Researcher: The target is a DUF2066 domain-containing protein from Tolumonas.

Target sequence: MLLSLGWSLPSQAMPERILCWLLDSTAKEQIVPDDKSTRWPQLFNYQSSVSYRFIFPIMDLDDATQIQPATIENAFMSPLLLVSRRYDADKLLLGQLHQQDGEWTLDWQLHDARNDGAVIIRGQARGMQNQLVNQVVAALEAYVQERNSVTVKNVRQLSQIDTGSKLARLETVAPVQSSYFQFY

Starting minibinder: MTLKERLREEFKKRNLKIPEFVLKNIDLLKGNPKMFVPEFVTELRKELGMSREQAEEVMQGLVKVLREYKEQ

Folding the sequences together gives this model.
């Protein structure tokens, strides 16, 4: 009866769902799964904020025929978007993990799963596993703050369009910093 | 056979003339393909009027050629 007034309670913001397609050069199954035997999903989820939720894939046989390490390595979006649909992901995080002498490196990029897989940002991270994940999260938080800070209509998107030289240049949005301990 | 000849052959297999932007920018793919494959796909779609899936299939061929050439 009173429900016809259309209650407009403040909507609860749901964290963005980021599906992680990572390659680990040290593992036999290079594509990092949502598996408790590997630390990467746990490390990313421990660093999740109110703004993001990191998801890792659980691949079935059909997925394995469509997603190979080269698919991620080269950012082929058609199979990635297709397989990623059931996760209802807002973003795809693609990257390659390397390790040398106990130090990890990650070359990563973020794609908009809601906009045809368009590249949003690219970055690099390095260090111990926790330090690496902190750097990725910090870059994502910086991106979210720029997007939300309203200059809005969004200088970031305009610069992607305005890269006059067709393929001469990449834009990196957020610098990575080693001191990101976002406990607040 | 030169890299450019290999690339032209890859397009010829598909009854396509290799676009100039591919030859001009191929060195970008030698380093870190994932940084540039999406941009190449966009330009292939624009110049040749193909779908994303078709352009990605072309790029799979190009990336394979680059890998094989590099391993020589």
């Amino acid at each position: 009866m009173l429900l016809s007034l259309g209650w407009s309670l403040p909507s609860q913001a749901m964290p963005e769902r980021i599906l992680c397609w990572l390659l680990d050069s040290t593992a036999k199954e290079q594509i990092v799964p949502d598996d408790k035997s590997t630390r990467w999903p746990q490390l990313f989820n421990y660093q999740s904020s109110v703004s993001y939720r990191f998801i890792f894939p659980i691949m079935d046989l059909d997925d394995a025929t469509q997603i190979q390490p080269a698919t991620i390595e080269n950012a082929f979006m058609s199979p990635l978007l297709l397989v990623s649909r059931r996760y209802d992901a807002d973003k795809l995080l693609l990257g390659q993990l390397h390790q040398q002498d106990g130090e990890w490196t990650l070359d990563w990029q973020l794609h908009d799963a809601r906009n045809d897989g368009a590249v949003i940002i690219r970055g690099q991270a390095r260090g111990m596993q926790n330090q690496l994940v902190n750097q990725v999260v910090a870059a994502l938080e910086a991106y979210v703050q720029e997007r939300n800070s309203v200059t809005v209509k969004n200088v970031r998107q305009l610069s992607q369009i305005d890269t006059g030289s067709k393929l001469a240049r990449l834009e990196t949005v957020a610098p990575v910093q080693s001191s990101y301990f976002q406990f607040y | 056979m030169t890299l450019k000849e290999r690339l032209r052959e890859e397009f010829k297999k598909r009854n396509l003339k290799i676009p100039e932007f591919v030859l001009k920018n191929i060195d970008l793919l030698k380093g870190n393909p994932k940084m540039f494959v999406p941009e190449f796909v966009t330009e292939l779609r624009k110049e040749l009027g193909m779908s994303r899936e078709q352009a990605e299939e072309v790029m799979q061929g190009l990336v394979k050629v680059l890998r094989e050439y590099k391993e020589q």

Modeller: All structures and binding changes here are computational predictions, not measurements.

Researcher: What does K34H/E43F/Q60Y do to the starting design?

Modeller: The modelled interface deteriorates sharply, and the binder has no reliable placement. Originally, binder K34 lies against target N74 and D107, while E43 touches target L167 and Q60 meets target F76. Three flexible polar side chains become rings, which may fit poorly, but their effects can't be separated.

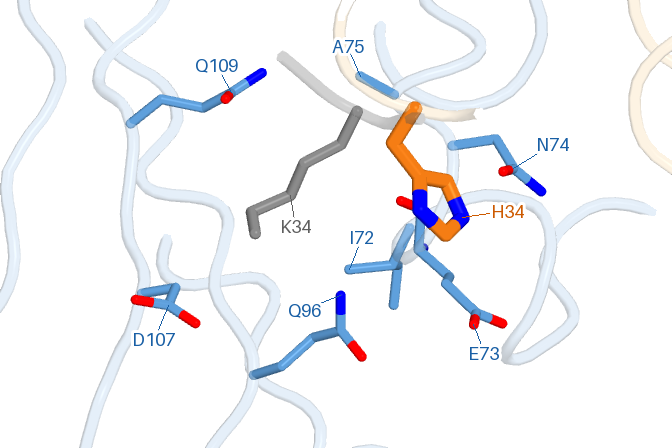
K34H on the earlier pose near target N74, D107 and Q109, with the old side chain gray, the new orange and target residues blue. Throughout, dashed lines are the polar contacts of just the one model drawn; a bond that most other predictions lack is treated as absent in the text.

Researcher: And F40L/E53Q?

Modeller: Again the modelled interface deteriorates badly, leaving the docking uncertain. Binder E53, which rests on target S78, loses its charge, and F40 has no consistent target contact to lose. The contacts don't explain so large a drop.

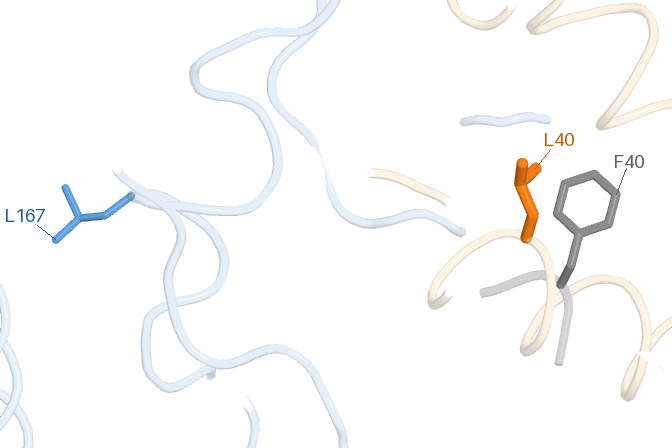
F40L with target L167.

Researcher: What about M35A/P38K, both in the binder's third helix?

Modeller: There is a large deterioration, with no dependable complex predicted. Binder M35 normally leans on target R122, and P38 sits against target A75 and V119. Alanine offers less surface, and a long, charged lysine may suit that nonpolar patch less than compact proline.

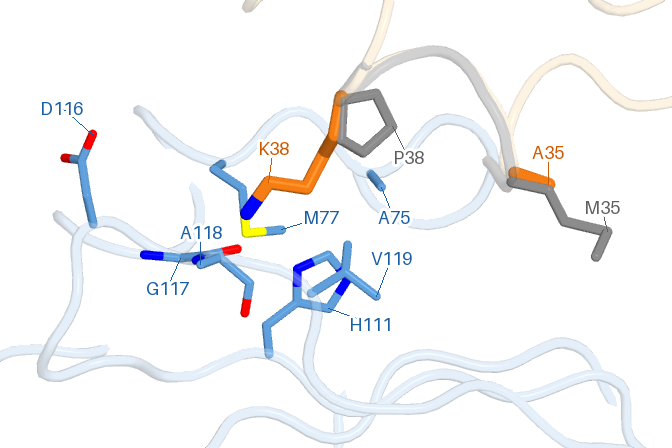
M35A/P38K on the earlier pose, near target A75 and V119.

Researcher: How does M35W/V37Q fare?

Modeller: The modelled interface gets much worse and loses its defined arrangement. Binder V37 lies against target N74 and F76, where a polar glutamine may be a poor match. The bulky tryptophan could equally disturb the contact with target R122.

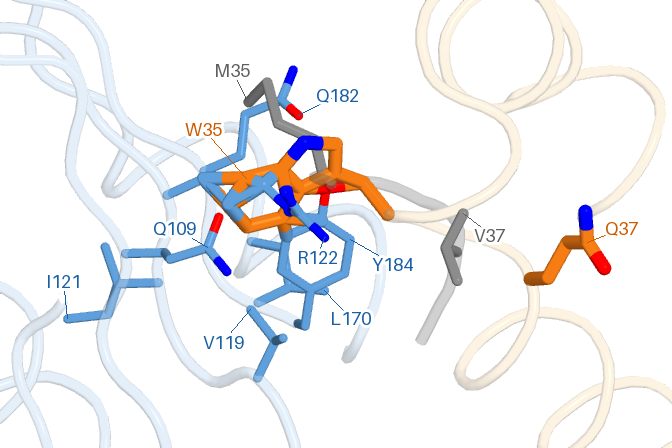
M35W/V37Q with target Q109, V119 and R122.

Researcher: And M35L/F36N/V37I?

Modeller: This also brings a steep deterioration, and the model can't place the binder with confidence. Two mutations are conservative, while F36N replaces a ring that only grazes target R122 with a small polar group. That ring might support the binder's own fold, but nothing isolates it.

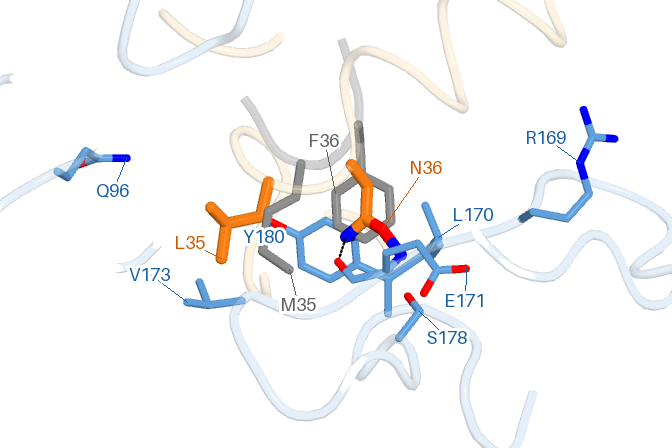
M35L/F36N with target Q96, R169 and L170.

Researcher: What happens with K34R/R52E?

Modeller: The modelled interface deteriorates heavily, with no trustworthy binding mode. Binder R52, in the fourth helix, hydrogen-bonds to target S78 and forms a salt bridge with target D116, which glutamate would probably repel. K34R keeps its charge but has a broader tip, so it could contribute too.

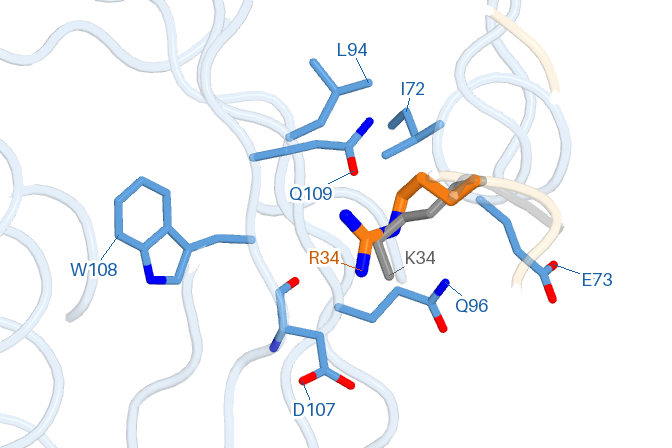
K34R with target E73, Q96, D107 and Q109.

Researcher: What comes of F40M/M59H?

Modeller: Another severe deterioration, with the binder's position unresolved. Binder F40 makes no lasting target contact and M59 only brushes target F76, so the contacts offer little explanation. The starting sequence is still the working design.

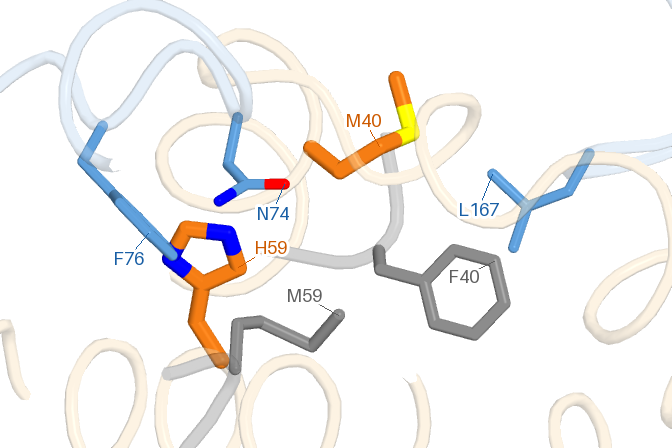
F40M/M59H on the earlier pose, near target N74, F76 and L167.

Researcher: How about K30I/Q60K?

Modeller: The modelled interface improves, and this becomes the working design. Binder K60 rests on target F76 as the glutamine did, perhaps laying its longer hydrocarbon stem along the ring. Position 30, in the second helix, stays clear of the target. The binder shifts, losing its links from E39 and the M35 backbone to target R122, and from P38 to target V119, so the contacts don't account for the gain.

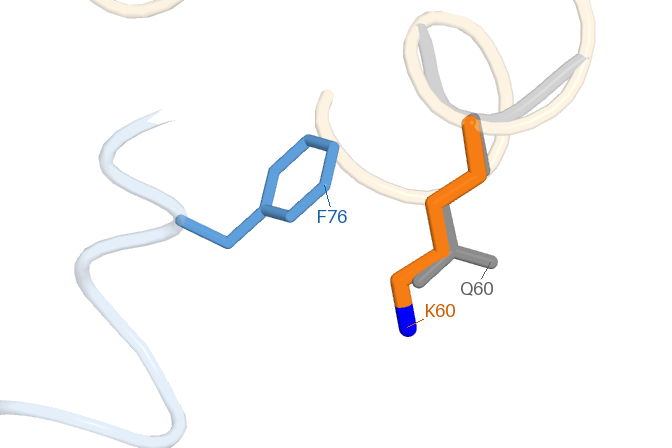
Q60K beside target F76, with the old binder overlaid on the new pose.

Researcher: From there, what does I30L/R52K do?

Modeller: It makes the modelled interface deteriorate. Binder K52 keeps the salt bridge to target D116 and hydrogen-bonds to that residue's backbone, but gives up arginine's contacts with target S78. L30 remains out of contact. The pose moves as well, but the result suggests that position 52 needs more than a positive charge.

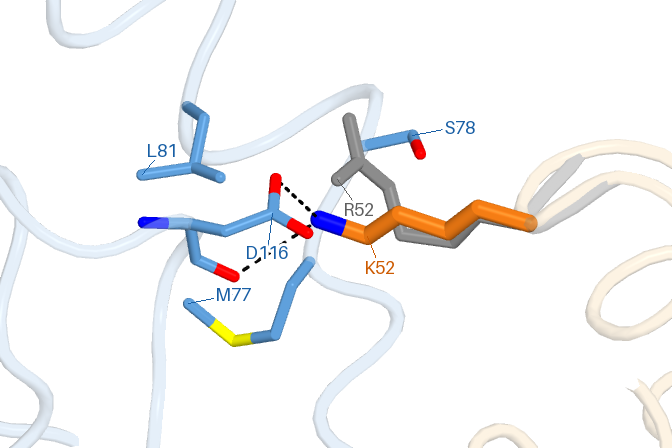
R52K with target M77, S78, L81 and D116.

Researcher: And V37I/R52M?

Modeller: That pair improves the modelled interface and is carried forward. Binder M52 trades the salt bridge and hydrogen bond for packing across target M77, S78, L81 and D116, a partly nonpolar surface that plausibly suits methionine. I37 keeps valine's partners, target N74 and F76, with an extra carbon. As the binder resettles, its P38 regains target V119 and its V63 leaves target N74. Either mutation could be responsible.

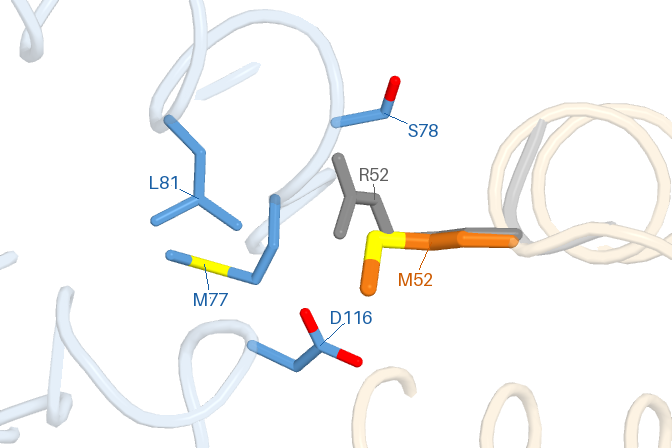
R52M with target M77, S78, L81 and D116.

Researcher: What is the effect of M35Q/R45K?

Modeller: The modelled interface is essentially unchanged, so the working design stays. Binder Q35 still lies against target R122, though its backbone now hydrogen-bonds to target Q109. K45 only skims target D116, where arginine made a salt bridge. Either that bridge matters little or the two mutations offset each other.

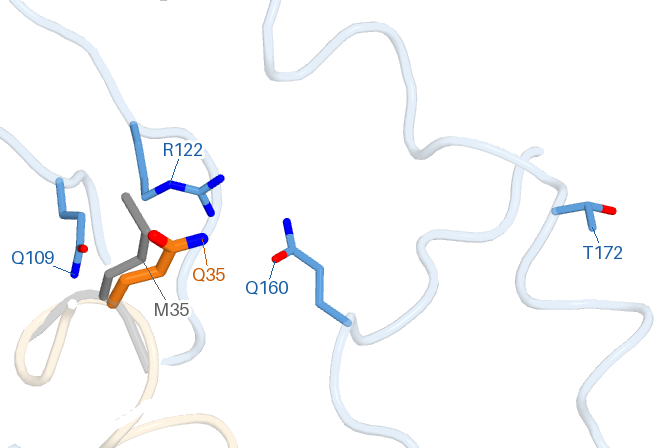
M35Q with target Q109 and R122.

Researcher: How does K24A/E53L turn out?

Modeller: The modelled interface deteriorates. Binder position 24 is out of contact, and position 53 hardly reaches target S78 with either side chain. The effect may be indirect: the pose shifts and binder K34 loses a salt bridge it now has with target D107. It picks up target E73, and binder E39 pairs with target R122, apparently without compensating.

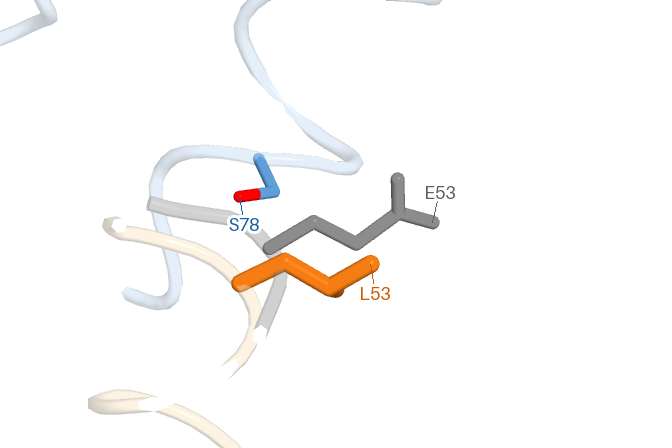
E53L beside target S78.

Researcher: What about K34E/E56Y?

Modeller: The deterioration is large, and no convincing complex is predicted. In the working design, binder K34 hydrogen-bonds to target Q96 and pairs with target D107, so glutamate would bring like charges together. Binder E56 hydrogen-bonds to the backbone of target M77 and S78, a grip that tyrosine is unlikely to reproduce. Either loss might be enough.

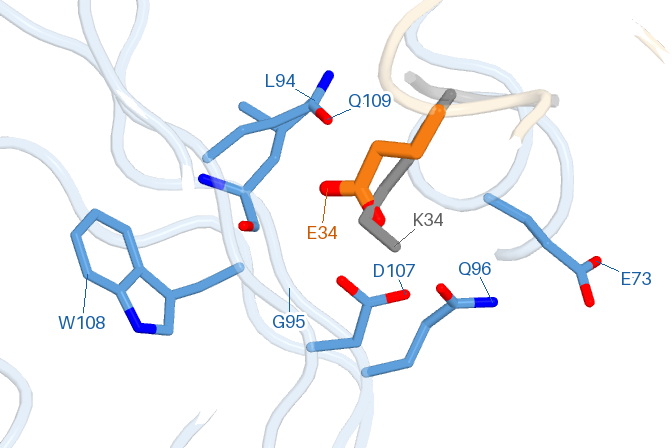
K34E on the earlier pose, near target E73, Q96, D107 and Q109.

Researcher: And L28F/I37V?

Modeller: Here the modelled interface deteriorates. Binder F28 newly reaches target L167 and L170, and V37 still meets target N74 and F76. But the binder moves, and its K34 leaves target D107 and Q109 for a salt bridge with target E73. New contacts from binder F36 and E39 to target R122 don't seem to repay that. Either the added ring or the smaller valine could cause the move.

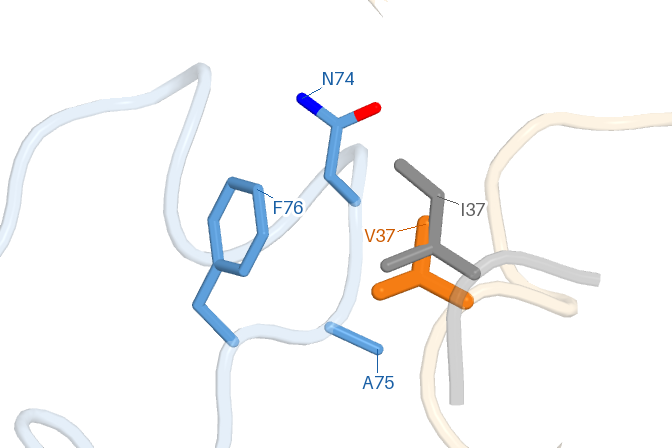
I37V with target N74, A75 and F76.

Researcher: What does T2S/R8Y/M35Q give?

Modeller: An improvement in the modelled interface, making it the working design. Binder S2, near the chain's start, and Y8, in the first helix, make no consistent target contact. Q35 stays against target R122 without the backbone hydrogen bond. In the shifted pose, binder F21, N25 and F40 gather on target I161, and covering that nonpolar loop residue may explain the gain. M35Q brought no gain alongside R45K, so it can't be credited alone.

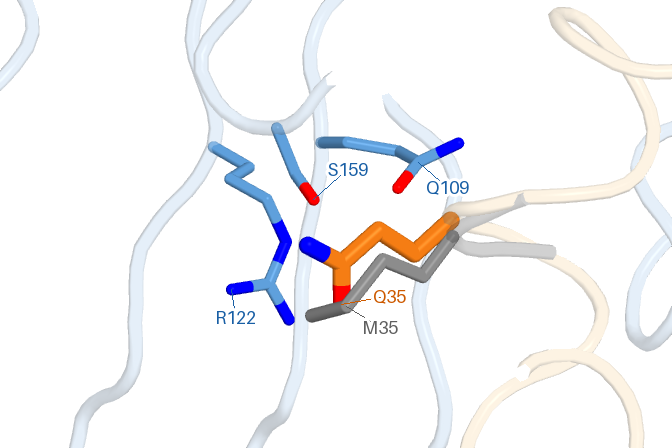
M35Q with target Q109, R122 and S159.

Researcher: And L16I/K34Y?

Modeller: The modelled interface deteriorates markedly. Binder Y34 only grazes target E73 and N74, abandoning lysine's salt bridge with target D107 and its hydrogen bonds to Q96 and Q109. Binder E39 pairs with target R122 as the pose shifts. I16, in a binder loop, stays out of contact, so losing the lysine is the likelier cause.

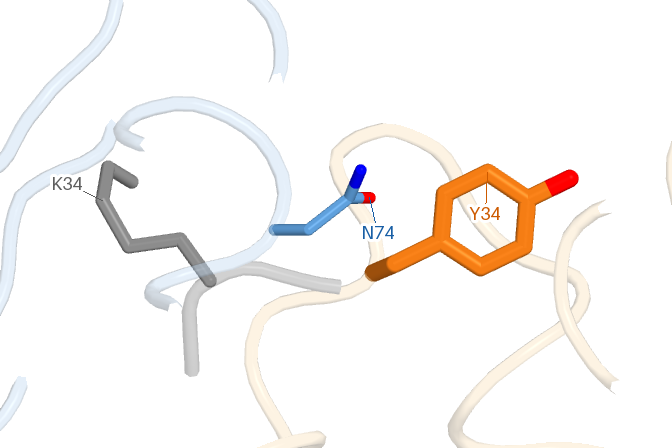
K34Y beside target N74.

Researcher: Which design comes out best overall?

Modeller: The one carrying T2S/R8Y/K30I/M35Q/V37I/R52M/Q60K. Its interface is confidently predicted and far better than the starting one.

Final sequence: MSLKERLYEEFKKRNLKIPEFVLKNIDLLIGNPKQFIPEFVTELRKELGMSMEQAEEVMKGLVKVLREYKEQ

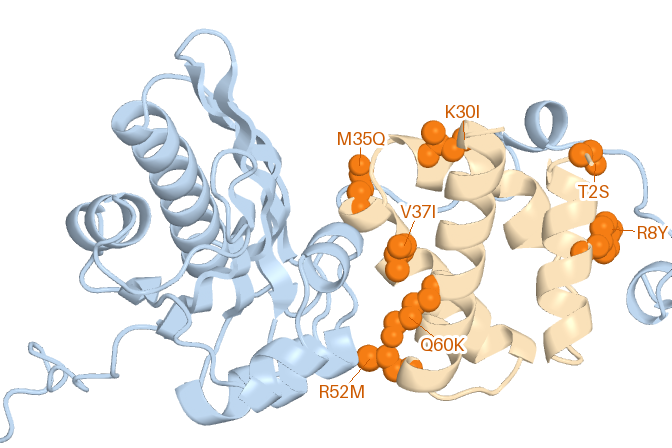
The final complex, with the target pale blue, the binder pale orange and side chains that differ from the start as orange spheres.

Researcher: So what does this target want from a binder?

Modeller: The predictions favor lysine at binder position 34, engaging target D107 and Q96 while its backbone bonds to target E73 and Q109. Every step replacing it fares far worse, though always alongside other mutations. Binder E56 appears to provide a second polar anchor, at the backbone of target M77 and S78.

Around these, the predictions favor close packing: binder I37 on target N74 and F76, compact P38 on target A75 and V119, and long, flexible side chains at 52 and 60, with methionine over target M77 and S78 and lysine along target F76. Binder Q35 rests on target R122, and binder F21, N25, E39 and F40 surround target I161.

They argue against acidic residues facing target D107 or D116, rings at binder position 34, and mutations that draw K34 away from target D107. An extra salt bridge is no guarantee either: binder E39 pairs with target R122 in several poorer variants, and the best design does without that link.